# Side-chain swaps in a nanobody against a Streptomyces core-binding domain

How can a binder cover nonpolar side chains while also accommodating the charged groups and exposed backbone around them? That is the problem posed by this site on the core-binding (CB) domain-containing protein of Streptomyces niveus, where helices and loops mix alanines, prolines and aromatic rings with arginines and an aspartate.

Target sequence: MGLEVGTPFLISPLFEYDVVLNGFFQSPGMRMRAVNTQFGYARDLAAFLTFLWASRRRKGWRDAVEEDHLAYLVWRRRDDDGPRIAGATWNREVAGVDAFYQWAVRSGHVPTGPIPKVAR

Starting nanobody (VHH): QVQLQESGGGLVQPGGSLRLSCAASGSISSVNIVGWYRQTPGNQRELVATINSADDTKYADSLKGRFTISRENAENTVYLQMNSLKPEDTAIYYCKYIGLYRSGTVAEYWGQGTQVTVSS

Backbone model:
């Protein structure tokens, strides 16, 4: 997958570069973060988006709703076939996906994200 | 690690049929996407079809009526049935596997490719 020097980016299974989605990695807030943090966010976001494609009828990030996030939570934490990660690990991973959606809402790209405000 | 072995390619006359196979072995994830892609000299690989771990399929628009992707989970094998072949279908066909693993890692693997030649 094509990662530029110092800045991660994501490409879809259809080899599509989503300019809006990757604007998150070009945002001032992201560019000021340490490189390891940027790649951690990219990894966590890629995992969520891959889950949407593989298990949620190929939904894109714009179409994700709370039900999709709940399904991912169940798979990550509670599903017998999933990784059953610790709560602290989940909170860290969800923070990265949540940061993307907060940026997307602030930037006017979606009206809301799939992560409930109360769950934060 | 995932290893992919493509087979089923060859020379066929226009109007003919071929069935490609992609056998996957190694660390297979329960959340995955398998796709067929093709490449002609001097061009980028292009999508042919994908199938996800829930058996949801996606085809390139121009190929939907002629090609069918399917999965045999007991053998970790994905098939591409190609009917009504045309000279423009001549290409190297590649299998790609995308897995979401328990570690939270998304990993991508490519096969070595199989040649399909449609010629009189």
């Amino acid at each position: 997958m094509g990662l530029e020097v110092g800045t991660p980016f994501l490409i879809s299974p259809l080899f599509e570069y989503d300019v809006v989605l990757n604007g998150f990695f070009q945002s001032p807030g992201m560019r000021m973060r340490a490189v390891n943090t940027q790649f951690g966010y990219a990894r966590d976001l890629a995992a969520f988006l891959t889950f949407l494609w593989a298990s949620r009828r190929r939904k894109g990030w714009r179409d994700a709703v709370e039900e999709d996030h709940l399904a991912y939570l169940v798979w990550r934490r509670r599903d017998d076939d999933g990784p059953r990660i610790a709560g602290a690990t989940w909170n860290r991973e969800v923070a990265g996906v949540d940061a993307f959606y907060q940026w997307a809402v602030r930037s006017g790209h979606v009206p809301t994200g799939p992560i409930p405000k109360v769950a934060r | 690690q995932v290893q992919l072995q493509e087979s089923g390619g060859g020379l066929v006359q226009p109007g003919g049929s071929l069935r490609l196979s992609c056998a996957a072995s190694g660390s297979i994830s329960s959340v995955n996407i398998v796709g067929w892609y093709r490449q002609t000299p001097g061009n980028q690989r292009e999508l042919v079809a994908t199938i996800n771990s829930a058996d949801d399929t996606k085809y390139a628009d121009s190929l939907k009526g002629r090609f069918t992707i399917s999965r045999e989970n007991a053998e970790n094998t994905v098939y591409l049935q190609m009917n009504s072949l045309k000279p423009e279908d001549t290409a190297i066909y590649y299998c790609k596997y995308i897995g979401l693993y328990r570690s939270g890692t998304v990993a991508e693997y490519w096969g070595q490719g199989t040649q399909v030649t449609v010629s009189s």

Numbering runs sequentially along each chain, following no antibody scheme. All structures and outcomes here are computed predictions, and none has been confirmed by experiment. Each round alters the current lead, the best nanobody so far.

## Round 1: tyrosine 101 to threonine

Q: Tyr101, in the binder's CDR3 loop, grazes target Trp75 and Arg76. What happens when it becomes threonine?

A: The variant scores about level with the starting design, which remains the current lead. Thr101 grazes the same pair, and despite new contacts elsewhere, the ring seems to matter little.

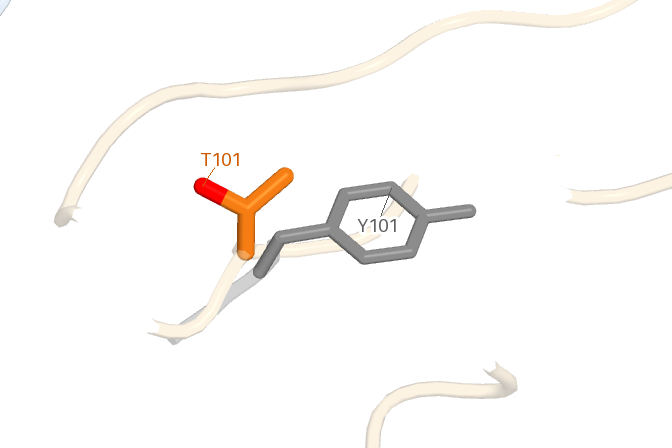
Tyrosine 101 to threonine, with the old side chain gray and the new one orange; target residues, blue in close-ups, are too distant to appear here. The close-ups each come from a single predicted structure, whose polar contacts are dashed; a bond that most other predictions lack is treated as absent in the text.

## Round 2: aspartate 56 to leucine

Q: Asp56 in CDR2 lies against target Arg58 and forms a salt bridge with it. How does leucine fare there?

A: It scores far below the current lead. No reliable binding arrangement emerges, plausibly because a hydrocarbon side chain cannot pair with arginine's positive charge.

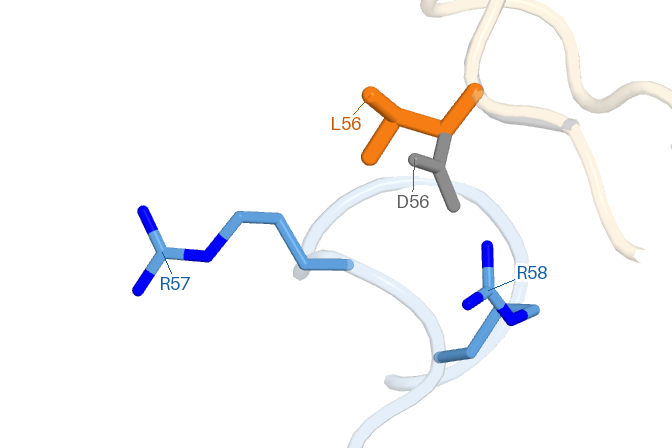
Aspartate 56 to leucine, overlaid on the earlier pose beside target Arg57 and Arg58.

## Round 3: threonine 57 to aspartate

Q: The backbone of Thr57 in CDR2 hydrogen-bonds to target Arg58. What does aspartate do here?

A: This design is predicted to bind better and becomes the current lead. The backbone bond persists, binder Ile33 gains contact with target Pro13, and binder Arg102 loses its bond to the backbone of target Gly82. Extra negative charge near Arg58 may help, although no new salt bridge appears.

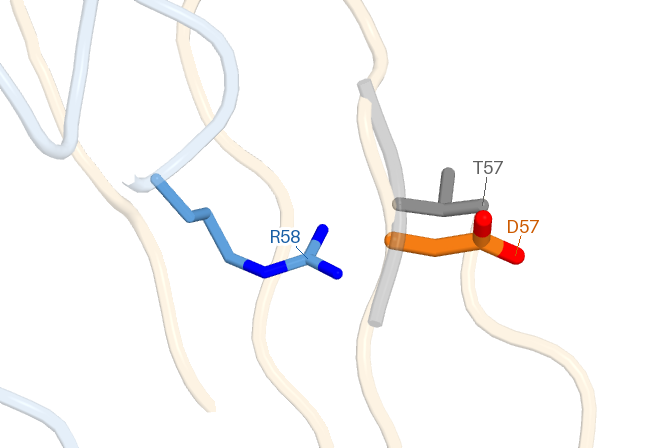
Threonine 57 to aspartate, with target Arg58.

## Round 4: alanine 54 to glutamate, leucine 100 to phenylalanine, tyrosine 101 to threonine

Q: Binder Ala54 in CDR2 brushes the target's own Ala54. In CDR3, Leu100 rests on target Ala47, Phe51 and Trp75, while Tyr101 skims Trp75. What if they become glutamate, phenylalanine and threonine, respectively?

A: The combination is computed to be favorable, and all three swaps carry forward. Glu54 meets target Ser55 and hydrogen-bonds to the backbone of target Arg57. Phe100 covers target Ala47, Thr50 and Trp75, while Thr101 has no stable partner.

The backbones of binder Ser53 and Gly104 gain bonds to target Ala54 and Arg76, respectively. Binder Asp57 and Arg102 lose their backbone bonds, and Ile33 leaves target Pro13. The larger ring at 100 may suit this mostly nonpolar patch, but this round cannot assign credit to one swap.

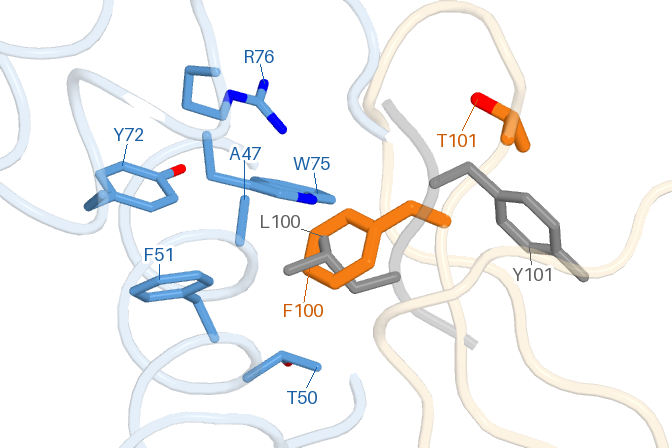
Leucine 100 to phenylalanine and tyrosine 101 to threonine, with target Ala47, Thr50, Phe51 and Trp75 among the neighbors.

## Round 5: aspartate 57 to threonine

Q: Binder Asp57 now only skims target Arg58. What follows from restoring threonine?

A: The reversal scores above the current lead and replaces it. Thr57 touches Arg58 just as lightly, so the contacts do not explain the gain. Given round 3, the preference seems to depend on the surroundings, perhaps because binder Glu54 has added negative charge to the loop.

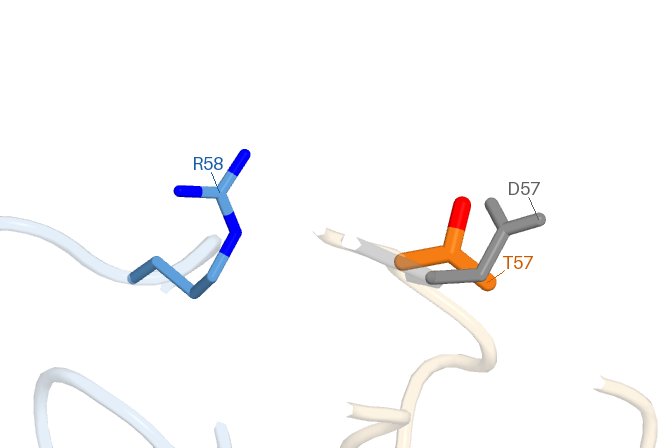
Aspartate 57 to threonine, beside target Arg58.

## Round 6: serine 103 to arginine

Q: Ser103 in CDR3 makes glancing contact with target Pro83 and Ile85. How does arginine compare?

A: It is predicted to bind more weakly, so serine stays. Arg103 engages that pair no further, and packing shifts elsewhere. A long, charged side chain may be a poor match for these nonpolar neighbors.

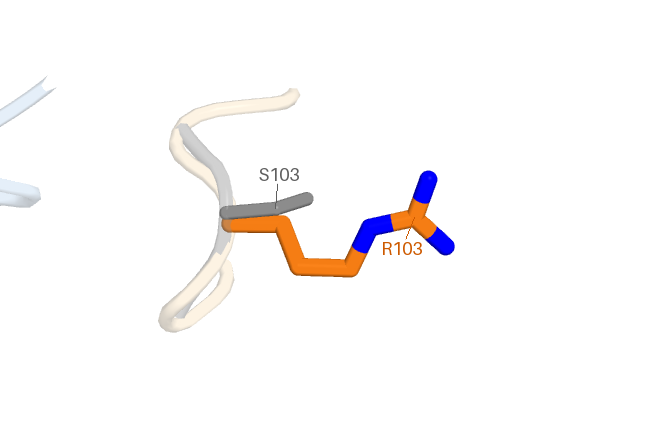
Serine 103 to arginine, with no target residue near enough to draw.

## Round 7: aspartate 56 to threonine

Q: Binder Asp56 still makes its salt bridge with target Arg58. What is the effect of small, polar threonine?

A: The swap is computed to be strongly unfavorable, and the nanobody cannot be placed with confidence. Since leucine and threonine fare alike, the negative charge is probably what counts.

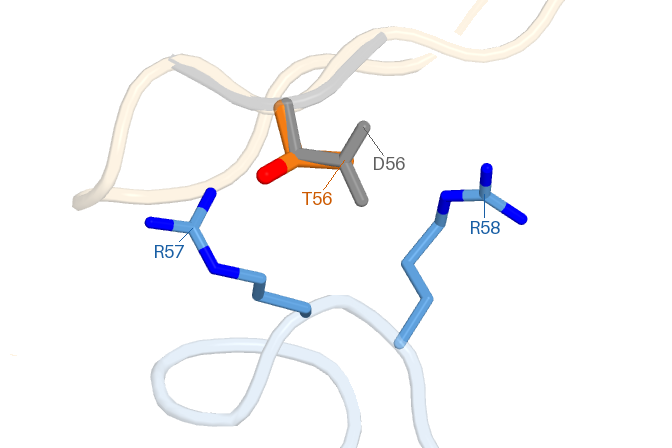
Aspartate 56 to threonine, superimposed on the earlier pose with target Arg57 and Arg58.

## Round 8: arginine 102 to tyrosine

Q: Arg102 in CDR3 lightly touches target Pro83. What comes of putting tyrosine there?

A: The variant is predicted to bind far worse, with no dependable pose. So faint a contact does not explain the loss, though arginine might contribute through its charge or the loop's shape.

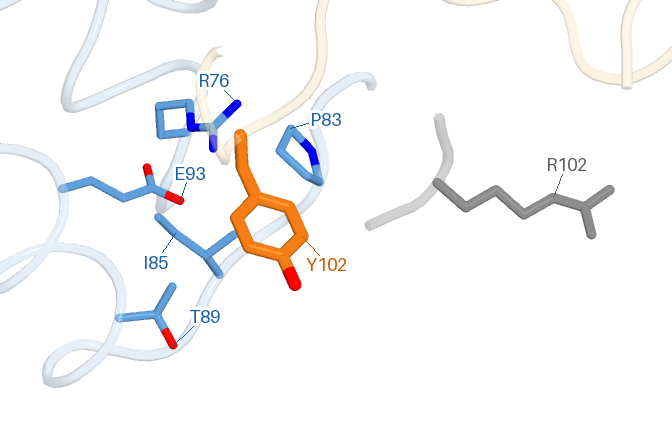
Arginine 102 to tyrosine, laid over the earlier pose near target Arg76, Pro83, Ile85, Thr89 and Glu93.

## Round 9: glycine 104 to tryptophan

Q: Gly104 in CDR3 hydrogen-bonds through its backbone to target Arg76. How does the design respond to tryptophan?

A: It scores far below the current lead, and no convincing complex forms. The bulky indole may lack room, or the loop may need backbone angles that only glycine readily adopts.

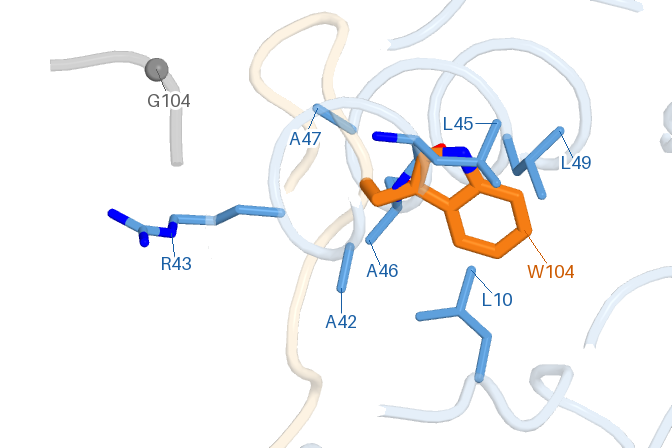
Glycine 104 to tryptophan, overlaid on the earlier pose among target residues including Arg43, Ala46 and Ala47.

## Round 10: phenylalanine 100 to leucine

Q: Binder Phe100 sits against target Ala47, Thr50 and Trp75. What if it alone returns to leucine?

A: Predicted binding is much weaker, which isolates the ring's value in the current lead. Leu100 touches the same residues plus target Phe51, but binder Gly104 loses its bond to target Arg76. The ring may therefore help position CDR3.

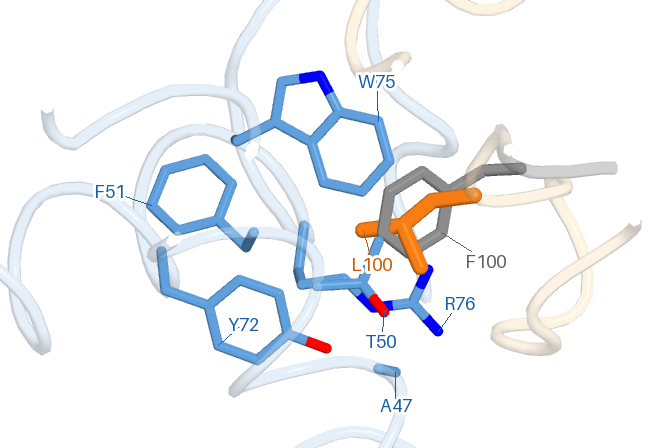
Phenylalanine 100 to leucine, with target Ala47, Thr50, Phe51, Tyr72, Trp75 and Arg76.

## Round 11: serine 30 to leucine

Q: Ser30 in CDR1 rests against target Asp81. What does leucine change?

A: This swap is computed to be highly unfavorable. Leu30 still meets Asp81, but binder Asn52 loses its bond to the backbone of target Ala54, and binder Asp56 loses its salt bridge. Nonpolar bulk beside a carboxylate may nudge the nanobody enough to disturb CDR2.

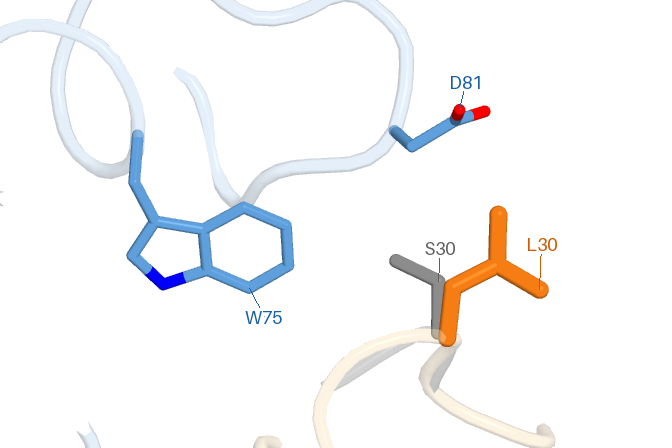
Serine 30 to leucine, near target Trp75 and Asp81.

## Round 12: phenylalanine 100 to glycine

Q: What happens when binder Phe100, which covers target Ala47, Thr50 and Trp75, becomes glycine?

A: The design scores far below the current lead and has no trustworthy pose. Removing the side chain probably uncovers the patch and loosens the loop.

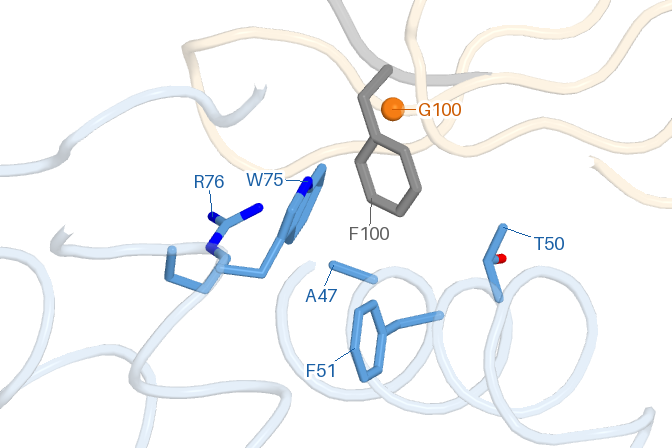
Phenylalanine 100 to glycine, superimposed on the earlier pose with target Ala47, Thr50, Phe51, Trp75 and Arg76.

## Round 13: phenylalanine 100 to isoleucine

Q: How does branched isoleucine compare with binder Phe100 against target Ala47, Thr50 and Trp75?

A: It is predicted to bind worse, though the drop is smaller than with leucine. Ile100 keeps those contacts and adds target Phe51, while binder Ser30 and Thr57 gain hydrogen bonds. Binder Gly104 again loses its bond to target Arg76, suggesting that aliphatic side chains set the loop differently.

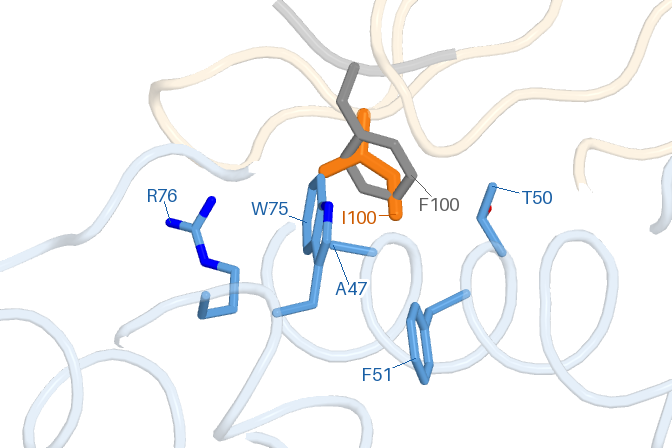
Phenylalanine 100 to isoleucine, with target Ala47, Thr50, Phe51, Trp75 and Arg76.

## Round 14: lysine 58 to tyrosine

Q: Lys58 in CDR2 lies along target Leu14 and Arg58. What is the result with tyrosine?

A: Predicted binding is essentially unchanged, and the current lead keeps lysine. Tyr58 contacts the same pair, so packing seems to matter more here than charge.

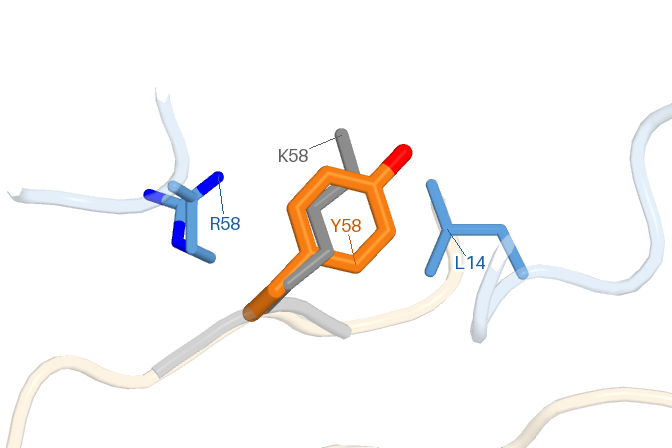
Lysine 58 to tyrosine, beside target Leu14 and Arg58.

## Round 15: serine 53 to arginine

Q: Ser53 in CDR2 bonds to the backbone of target Ala54 through both its backbone and its hydroxyl. How does arginine fare?

A: It scores below the current lead. Of the two bonds, only the one between backbones survives, and binder Thr50 leaves target Trp53. Gains at binder Thr57 and Phe100 apparently do not make up for these losses.

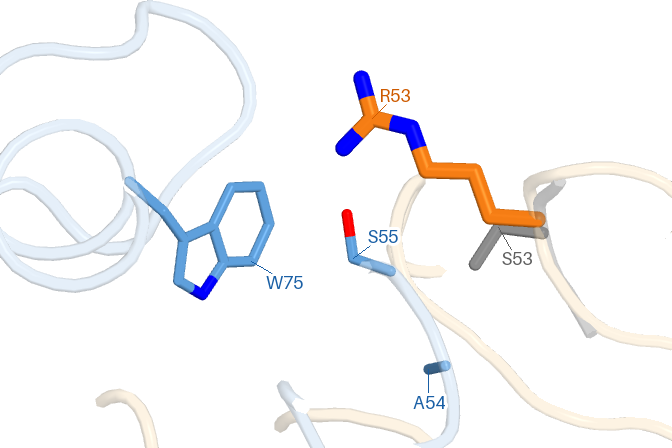
Serine 53 to arginine, with target Ala54, Ser55 and Trp75.

## Round 16: threonine 57 to serine

Q: Binder Thr57 brushes target Arg58. What does serine, one methyl group smaller, do?

A: The two designs score about alike, so threonine stays. Ser57 makes the same marginal contact, suggesting that the methyl contributes little.

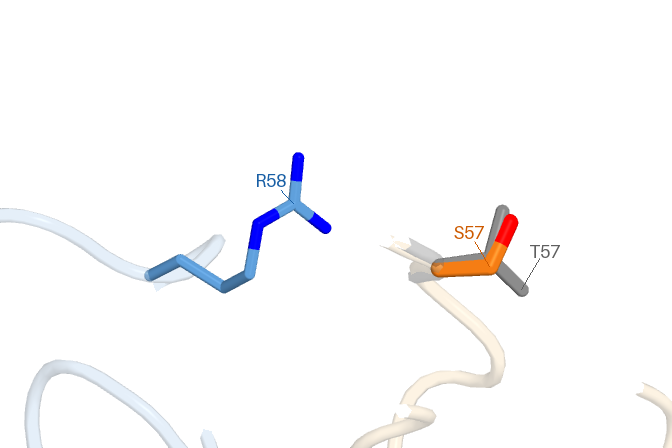
Threonine 57 to serine, near target Arg58.

## Round 17: phenylalanine 100 to tyrosine

Q: Binder Phe100 contacts target Ala47, Thr50 and Trp75. What follows when tyrosine adds a hydroxyl to the ring?

A: The variant is predicted to bind far more weakly. The nanobody shifts position, Tyr100 finds no consistent contact, and binder Thr50 parts from target Trp53. The original patch may offer the hydroxyl neither space nor a hydrogen-bond partner.

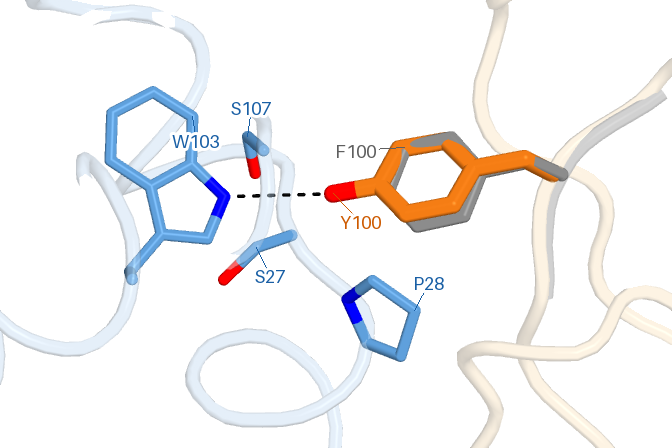
Phenylalanine 100 to tyrosine, with the old binder laid onto the new pose near target Ser27, Pro28, Trp103 and Ser107.

## The resulting design

The best design overall comes from round 5. It scores far above the start, and its interface is predicted with confidence. It carries alanine 54 to glutamate, leucine 100 to phenylalanine and tyrosine 101 to threonine, with position 57 back at threonine.

Final sequence: QVQLQESGGGLVQPGGSLRLSCAASGSISSVNIVGWYRQTPGNQRELVATINSEDDTKYADSLKGRFTISRENAENTVYLQMNSLKPEDTAIYYCKYIGFTRSGTVAEYWGQGTQVTVSS

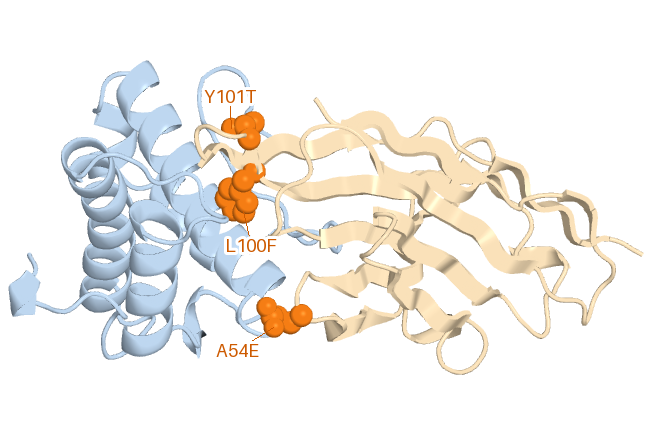
The final complex, with the target pale blue, the binder pale orange and side chains that differ from the start as orange spheres.

## What this target wants from a binder

The predictions favor phenylalanine at binder position 100, against target Ala47, Thr50 and Trp75, and aspartate at 56, paired with target Arg58. They disfavor leucine, isoleucine, glycine and tyrosine at 100, and both neutral replacements tried at 56.

They also favor keeping binder Ser30, Ser53, Ser103 and Gly104 small and retaining Arg102, although each was tested with only one substitute. Positions 57, 58 and 101 look more tolerant, and the contribution of Glu54 is never isolated.

The rest of the modelled interface goes untested. Binder Asn52 bonds to target backbone, framework residues Tyr37, Leu47 and Trp110 meet the target loop from Pro13 to Phe15, and binder Val31, Ile33, Thr50, Ile98 and Val106 add packing. Overall, the predictions favor a nonpolar ring on the helical patch and an acid beside target Arg58, with no added bulk where the binder's loops make their close hydrogen bonds.